# Minibinder design against an IS1595 family transposase

The target is an IS1595 family transposase from the Bacteroidota/Chlorobiota group, possibly a single domain of the protein.

Target sequence: MNNKYVNRAKISEAKFRELVRYFVLDLNAKQIAELTKLNRNTVNRYLTEIRRKIDRYCTATSELPRVQSGPPDASKGADIQYVLIRYYRGKIITDPVFGSGNRSLNDQTWVKTSSETGFSLVIDPETGTTVPLTQDSARDQGDTGMNRVKSFWANAKTRMAKFKGLHPSTYRYHLRECEFRFNNRDKDLYQLLLKILRKDPLF

Starting binder sequence: MEEKMTREELIFELMKLASQFSYHLADFDVALERLEKGEDEEWYIKAAEELIEFLKKAKQKIKEAIEKLR

The predicted pose of the binder on its target:
Amino acid sequence: MNNKYVNRAKISEAKFRELVRYFVLDLNAKQIAELTKLNRNTVNRYLTEIRRKIDRYCTATSELPRVQSGPPDASKGADIQYVLIRYYRGKIITDPVFGSGNRSLNDQTWVKTSSETGFSLVIDPETGTTVPLTQDSARDQGDTGMNRVKSFWANAKTRMAKFKGLHPSTYRYHLRECEFRFNNRDKDLYQLLLKILRKDPLF
Amino acid sequence: MEEKMTREELIFELMKLASQFSYHLADFDVALERLEKGEDEEWYIKAAEELIEFLKKAKQKIKEAIEKLR
Repeated sequence: MNNKYVNRAKISEAKFRELVRYFVLDLNAKQIAELTKLNRNTVNRYLTEIRRKIDRYCTATSELPRVQSGPPDASKGADIQYVLIRYYRGKIITDPVFGSGNRSLNDQTWVKTSSETGFSLVIDPETGTTVPLTQDSARDQGDTGMNRVKSFWANAKTRMAKFKGLHPSTYRYHLRECEFRFNNRDKDLYQLLLKILRKDPLF
Repeated sequence: MEEKMTREELIFELMKLASQFSYHLADFDVALERLEKGEDEEWYIKAAEELIEFLKKAKQKIKEAIEKLR
């Protein structure tokens, strides 16, 4: 079956575009399966791959270096030490940081990384504790950038809570989806996502 | 060709508006947190102004959708 967005597709391009429309609306896999009449496991598989492509897009178009490189699968067996959310040149940039050992927000290593960007929020994902950091030169611009970061996180928390028991190995994909949706909230997200997937087809 | 939207396309557009509204709700979550901490209220005013502008655009889109269904 010929499908511009999916290699070796078992579903039509039209059915895949329908799935993408519902994904753009932020429907969950159960809802998408019911509406498309696709098997729920098939929908879950497609959504997982879409999130991987979104993650690659976010990384490739980032205006700042990401704190950790490579796919989140390589962090299997490690926990999220902290989540870094930066606001830079009008965009949210998210970095869950993996490691073993100390999860304390008292670790000064992340303070140095965060101070390079103007507005940053460091989050302990277990407790929800946050540490806002503002570079001195950005402070003259008021609190608008920091409130954007906090507003992003408030929305992202609510959205990610819908995925009960979110596994550490998939956490980045869901967080980068939140980043993608926020940064492109004023655009035609359906057309943007189809353009991304045409250049980077699933599977 | 004359672009008459299907019912599904109109429902899709309305659901997009609902999704966009969630970002405005998050702004007010931040506003409440700042008020509870005794911080300034300029963010509340900014969030309200952005919501008003969104609602103006949403109202126009809904009106256009209703007209296209007729």

All structures and binding changes described here are computed predictions, not experimental observations.

1. Bottom line on S22D: poorer predicted binding than the starting design. Ser22, on the binder's first helix, hydrogen bonds to target Asn155 through both its backbone and its side chain. Asp22 only grazes that residue, and a new hydrogen bond from binder Asp40 to target Asn147 does not make up the difference. The likely reason is that a carboxylate cannot donate a hydrogen bond as a hydroxyl can, and is costlier to remove from water. The starting design remains the current lead.

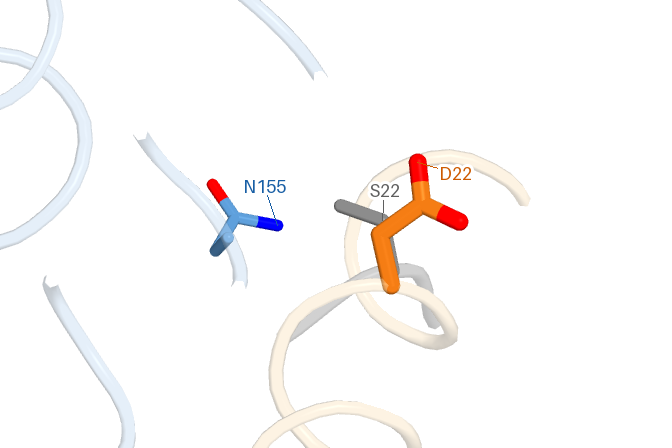
S22D beside target Asn155, with the old side chain in gray, the new one in orange and the target in blue. In every panel, a dashed line is a polar contact in that particular model; the text follows the consensus of the predictions, so the two can differ.

2. Carrying Y23M, the binder is predicted to interact with the target far more weakly than the current lead does. Binder Tyr23, on the first helix, packs against target Asn155, Phe182 and Arg185. With methionine there, no reliable complex emerges. A flexible chain is probably a poor substitute for a broad, rigid ring, which suits aromatic, amide and guanidinium neighbors alike. Tyr23 stays.

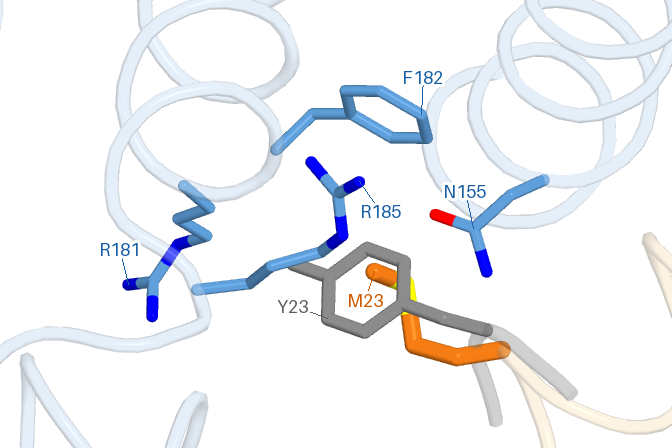
Y23M with target Asn155, Arg181, Phe182 and Arg185.

3. The Q20E form of the binder is expected to grip the target less tightly. Gln20, on the binder's first helix, hydrogen bonds to the backbone of Arg185 in a target loop, whereas the mutant cannot be placed on the target with confidence. Glutamate has nearly the same shape but lacks the amide NH2, which suggests that this site needs a hydrogen bond donor or tolerates negative charge badly. The edit is dropped.

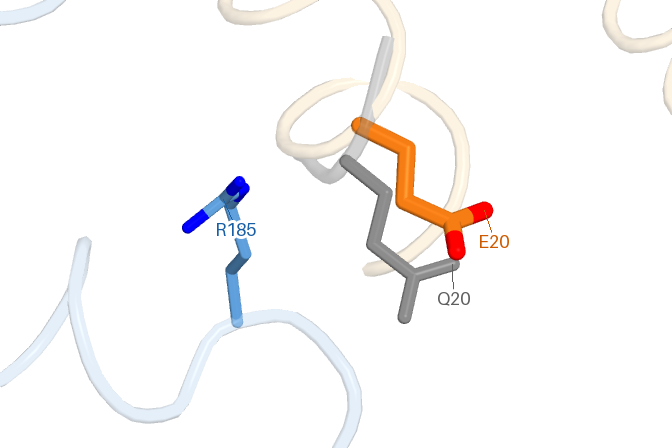
Q20E next to target Arg185.

4. Provided A26V is present, the binder's modelled hold on the target tightens. Ala26, on the first helix, rests against target Asn155 alone, while valine reaches Ser151 as well. Its two extra methyl groups seem to fill spare room along that target helix. Elsewhere, binder Phe12 adds packing on target Val24 and Tyr190. The gain comes even though binder Asp27 loses its backbone hydrogen bond to target Ser151 and binder Glu13 draws close to the like charge of target Asp188. This mutant becomes the current lead.

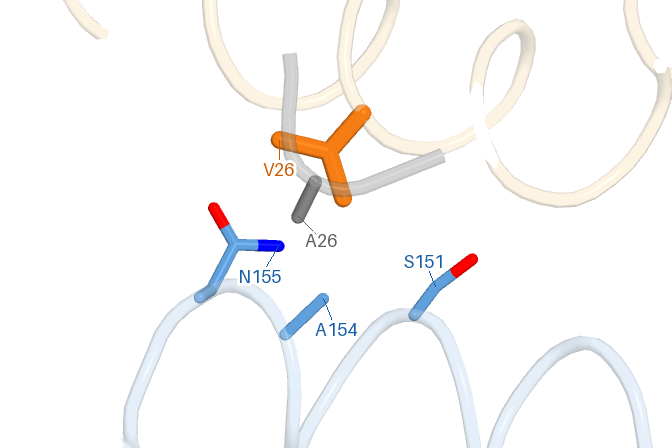
A26V with target Ser151, Ala154 and Asn155.

5. The outcome of R34K/D40S is a predicted gain in binding to the target. Arg34, late in the binder's first helix, packs on and hydrogen bonds to target Asn147, but lies near the positive charge of target Lys150. Lys34 keeps the packing, without the hydrogen bond or the close approach of like charges. In the binder's loop, Asp40 brushes target Asp143 and Asn147, while Ser40 has no lasting contact. Either edit could be easing electrostatic repulsion, but neither can be credited alone. Both join A26V in the current lead.

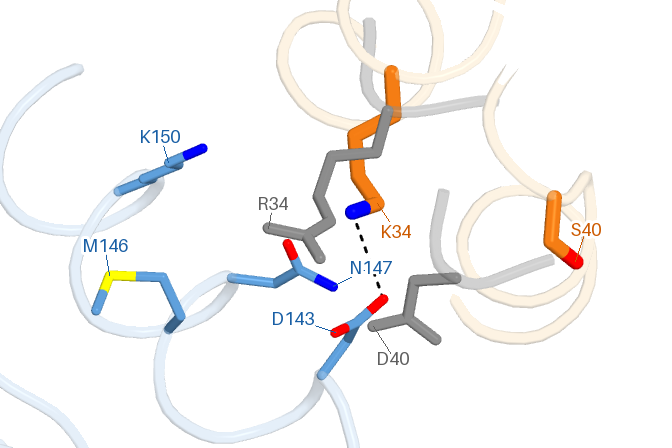
R34K/D40S with target Asp143, Met146, Asn147 and Lys150.

6. Bottom line on K56E: much poorer predicted binding. Lys56, on the binder's second helix, makes no persistent contact with the target, yet the mutant yields no dependable binding pose. The contacts do not explain this. Reversing the charge may disturb the binder's own fold or its overall electrostatics, but that is conjecture. The current lead keeps Lys56.

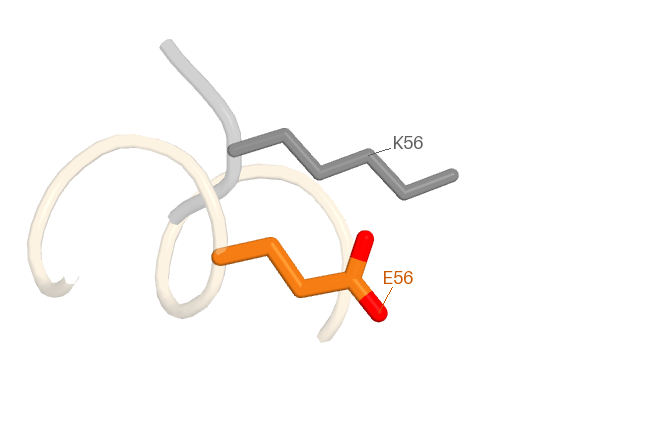
K56E, with no target residue close enough to be drawn.

7. Carrying A18M/K56E, the binder forms a modelled interaction that is far weaker than that of the current lead. Neither Ala18 on its first helix nor Lys56 on its second touches the target consistently, and the mutant's placement is again uncertain. K56E alone already gives a loss of this size, so it is the likely cause, and little can be inferred here about methionine at position 18. Neither edit is kept.

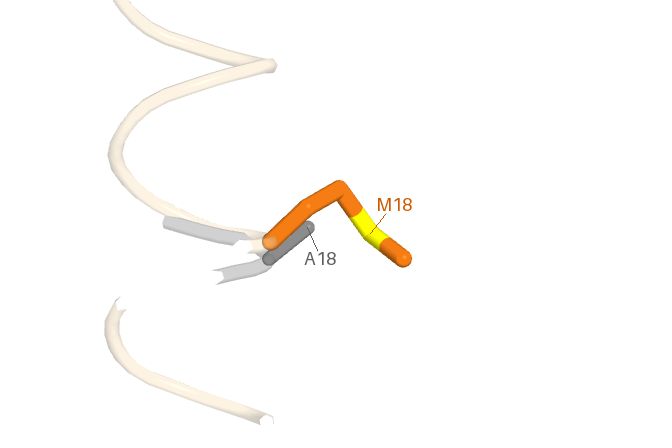
The A18M site, with no target residue near enough to show.

8. The Y23V form of the binder is predicted to grip the target much less tightly. The packing of binder Tyr23 on target Asn155, Phe182 and Arg185 gives way to a complex that cannot be modelled convincingly. Valine is short and branched and is unlikely to span those residues. Together with Y23M, this suggests that hydrophobic character alone is not enough and that the ring, perhaps with its hydroxyl, matters. The current lead stands.

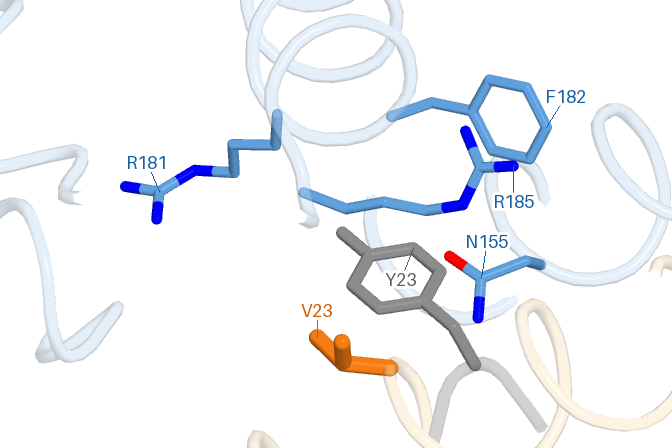
Y23V among target Asn155, Arg181, Phe182 and Arg185.

9. Provided E41D is the only edit, the binder's predicted hold on the target stays about the same. Glu41, at the start of the binder's second helix, has no regular partner on the target. Asp41 sits near target Asp143, bringing two negative charges together at no evident cost. Water may screen them at this edge of the interface. The edit is not carried forward.

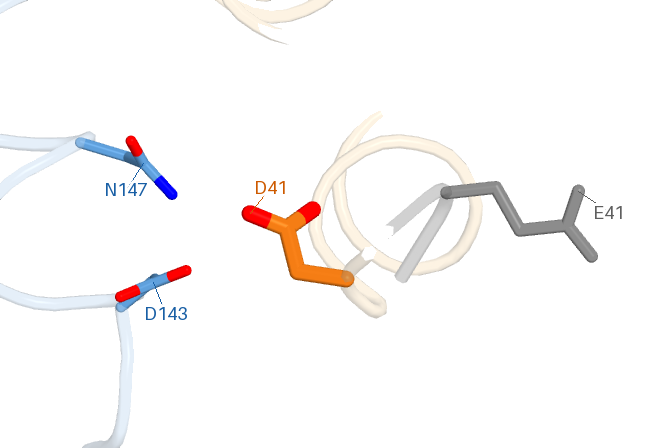
E41D near target Asp143 and Asn147, with the old binder laid onto the new pose.

10. The outcome of I11A is no real change in computed binding. Position 11, on the binder's first helix, makes no sustained target contact as either isoleucine or alanine. Binder Phe12 loses its packing on target Val24, and binder Lys34 moves near the like charge of target Lys150, but neither shift has a clear effect. The bulk of Ile11 appears unnecessary for the interface, though the current lead retains it.

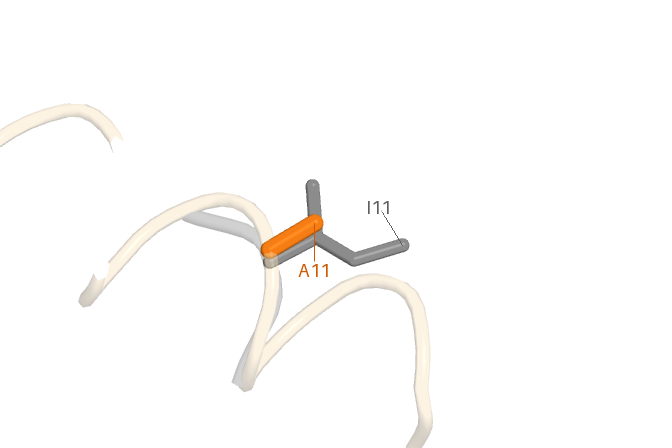
I11A, where no target residue lies within drawing range.

11. Bottom line on S19V: improved predicted binding. Ser19, on the binder's first helix, has no stable contact with the target, whereas Val19 packs on target Leu25. Binder Phe12 and Met15 already lean on this leucine in the starting design, so replacing a small polar side chain with a nonpolar one plausibly extends a hydrophobic patch. Phe12 gives up its contact with target Val24 without cancelling the gain. The current lead is now S19V/A26V/R34K/D40S.

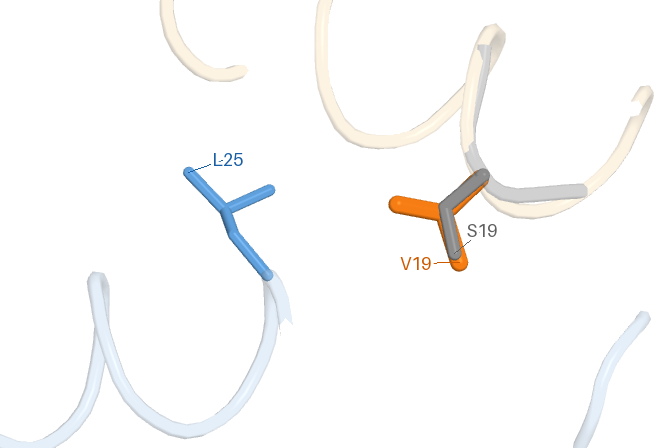
S19V beside target Leu25.

12. Carrying Q60K, the binder forms a predicted interaction that roughly matches that of the current lead. Position 60, on the binder's second helix, stays out of steady contact with the target as glutamine and as lysine. Both are long polar residues that suit a helix surface, which may be why the added charge makes little difference. Gln60 is retained.

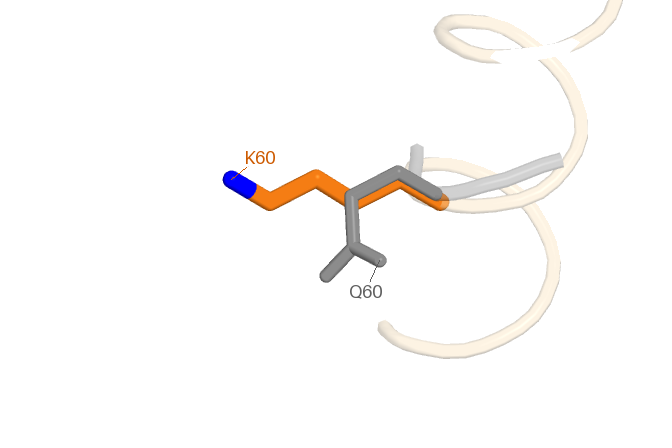
Q60K, with no target residue close enough to appear.

13. The E42K form of the binder is expected to grip the target about as tightly as the current lead. Glu42, early in the binder's second helix, just skims target Gly142, while Lys42 forms a salt bridge with target Asp143. An exposed ion pair often gains little over the same charges surrounded by water, which could account for the result. As with E41D, charge near Asp143 has little effect, and the edit is not adopted.

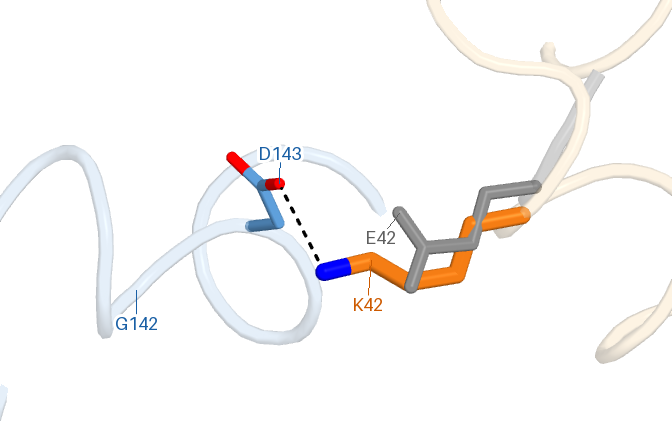
E42K with target Gly142 and Asp143.

14. Provided Y23V is present, this time in the lead that contains Val19, the binder's predicted hold on the target loosens sharply. Binder Tyr23 still lies against target Asn155, Phe182 and Arg185 in the current lead, and valine again leaves no credible pose. The added packing on target Leu25 apparently cannot compensate for losing the ring. Tyr23 is kept.

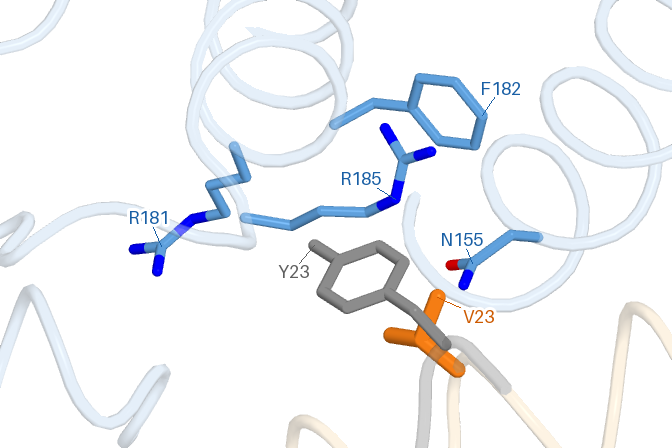
Y23V in the Val19 background, with target Asn155, Arg181, Phe182 and Arg185.

15. The outcome of E39N is essentially unchanged predicted binding. Glu39 lies in the loop between the binder's helices, and neither it nor asparagine engages the target in a lasting way. Removing this negative charge seems to matter little, as would be expected for a side chain that mostly faces water. The current lead is unchanged.

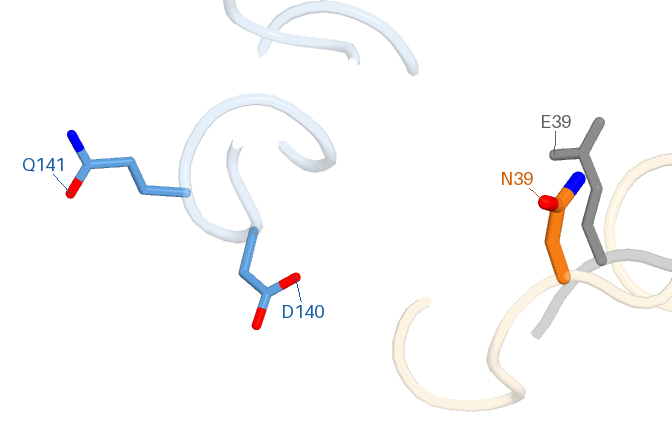
E39N with target Asp140 and Gln141.

16. Bottom line on A18M/K46I: predicted binding is largely unaffected. Binder position 18 has no steady target contact as alanine or methionine. On the binder's second helix, Lys46 sits near the like charge of target Arg148, and Ile46 removes that pairing but makes only glancing contact with target Thr144. The edits may each be neutral or may offset one another. The tolerance of Met18 here fits K56E being the cause of the loss in mutant 7. Neither edit goes forward.

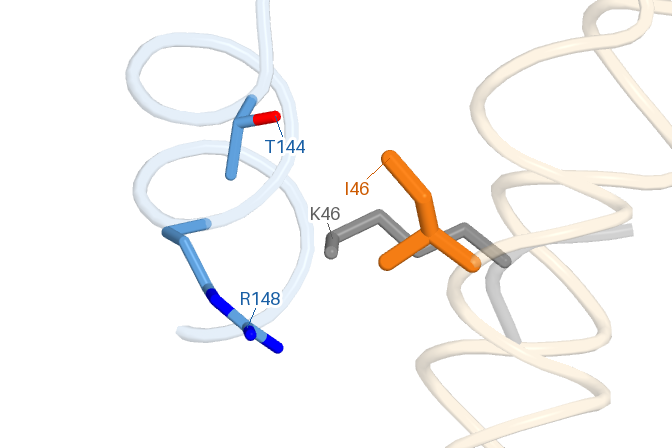
The K46I site with target Thr144 and Arg148.

17. Carrying Q20D, the binder is predicted to form a far weaker interaction with the target than the current lead does. Binder Gln20 now hydrogen bonds to the backbone of both Arg185 and Lys187 in the target loop, while aspartate leaves the binding mode unresolved. Like glutamate, it replaces a neutral amide with an acid that cannot donate a hydrogen bond. It is also shorter, which may add to the loss, although the two edits are made in different leads. Gln20 stays.

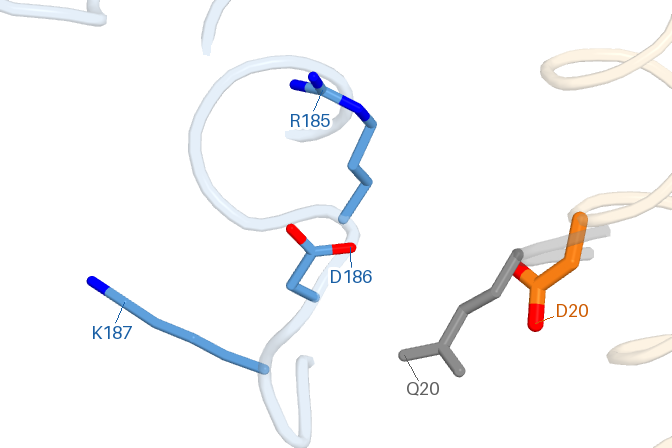
Q20D with target Arg185, Asp186 and Lys187.

18. The V26A form of the binder grips the target less tightly in the prediction. Binder Val26 packs on target Ser151 and Asn155, and alanine only brushes them. Binder Asp27 regains its backbone hydrogen bond to target Ser151, but binder Gln20 loses the one to the backbone of target Lys187. This reversal mirrors mutant 4 and supports the inference that filling the space is worth more than the Asp27 backbone bond. Val26 remains.

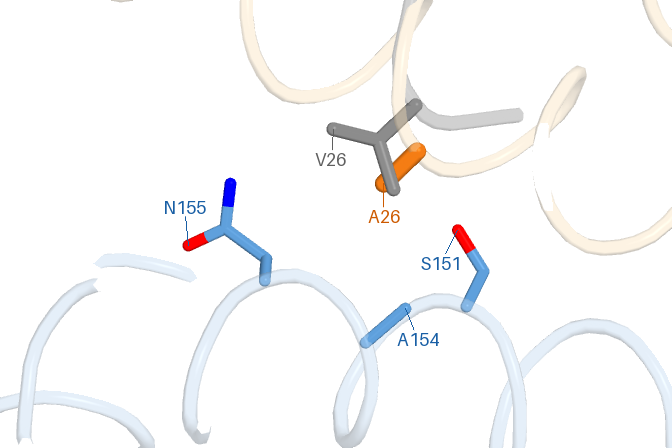
V26A with target Ser151, Ala154 and Asn155.

The best design overall is mutant 11, which carries S19V/A26V/R34K/D40S. It is predicted to bind far better than the starting design, and its interface is modelled with confidence.

Final binder sequence: MEEKMTREELIFELMKLAVQFSYHLVDFDVALEKLEKGESEEWYIKAAEELIEFLKKAKQKIKEAIEKLR

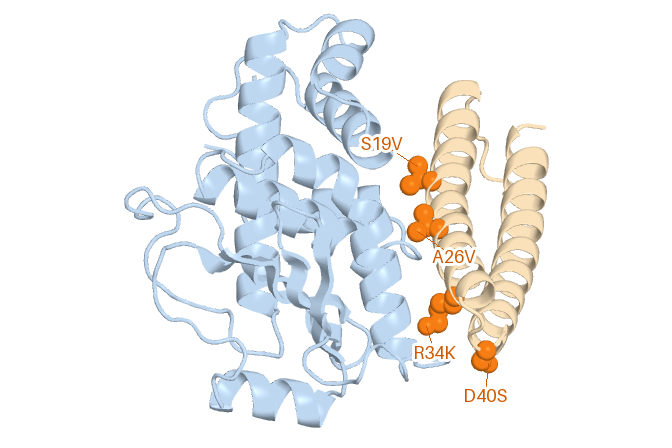
The whole final complex, with the target in pale blue, the binder in pale orange and the side chains that differ from the start as orange spheres.

The predictions favor a binder whose first helix carries most of the interface. Tyr23 supplies a ring that packs on target Asn155, Phe182 and Arg185, and Gln20 supplies a long, neutral amide for the target backbone at Arg185 and Lys187. Compact nonpolar side chains are favored where there is room, with Val19 joining binder Phe12 and Met15 on target Leu25, and Val26 fitting against target Ser151 and Asn155. Lys34 and Ser40 are favored as a pair, possibly because they reduce repulsion.

Other modelled contacts are not probed by any edit. Binder Val30 packs on target Lys150 and Ser151, and binder Trp43 on target Thr144, Asn147 and Arg148. Binder Asp27 and Glu50 form salt bridges with target Arg148, and binder Lys16 forms one with target Asp188.

The predictions argue against aliphatic replacements for Tyr23, acids at binder positions 20 and 22, shrinking Val26 to alanine, and K56E, whose effect the contacts leave unexplained. The edits tried at binder positions 11, 39, 41, 42 and 60 make little computed difference, even when one adds a salt bridge. This target appears to reward close packing and a preserved Gln20 amide more than extra charge pairing at the edge of the interface.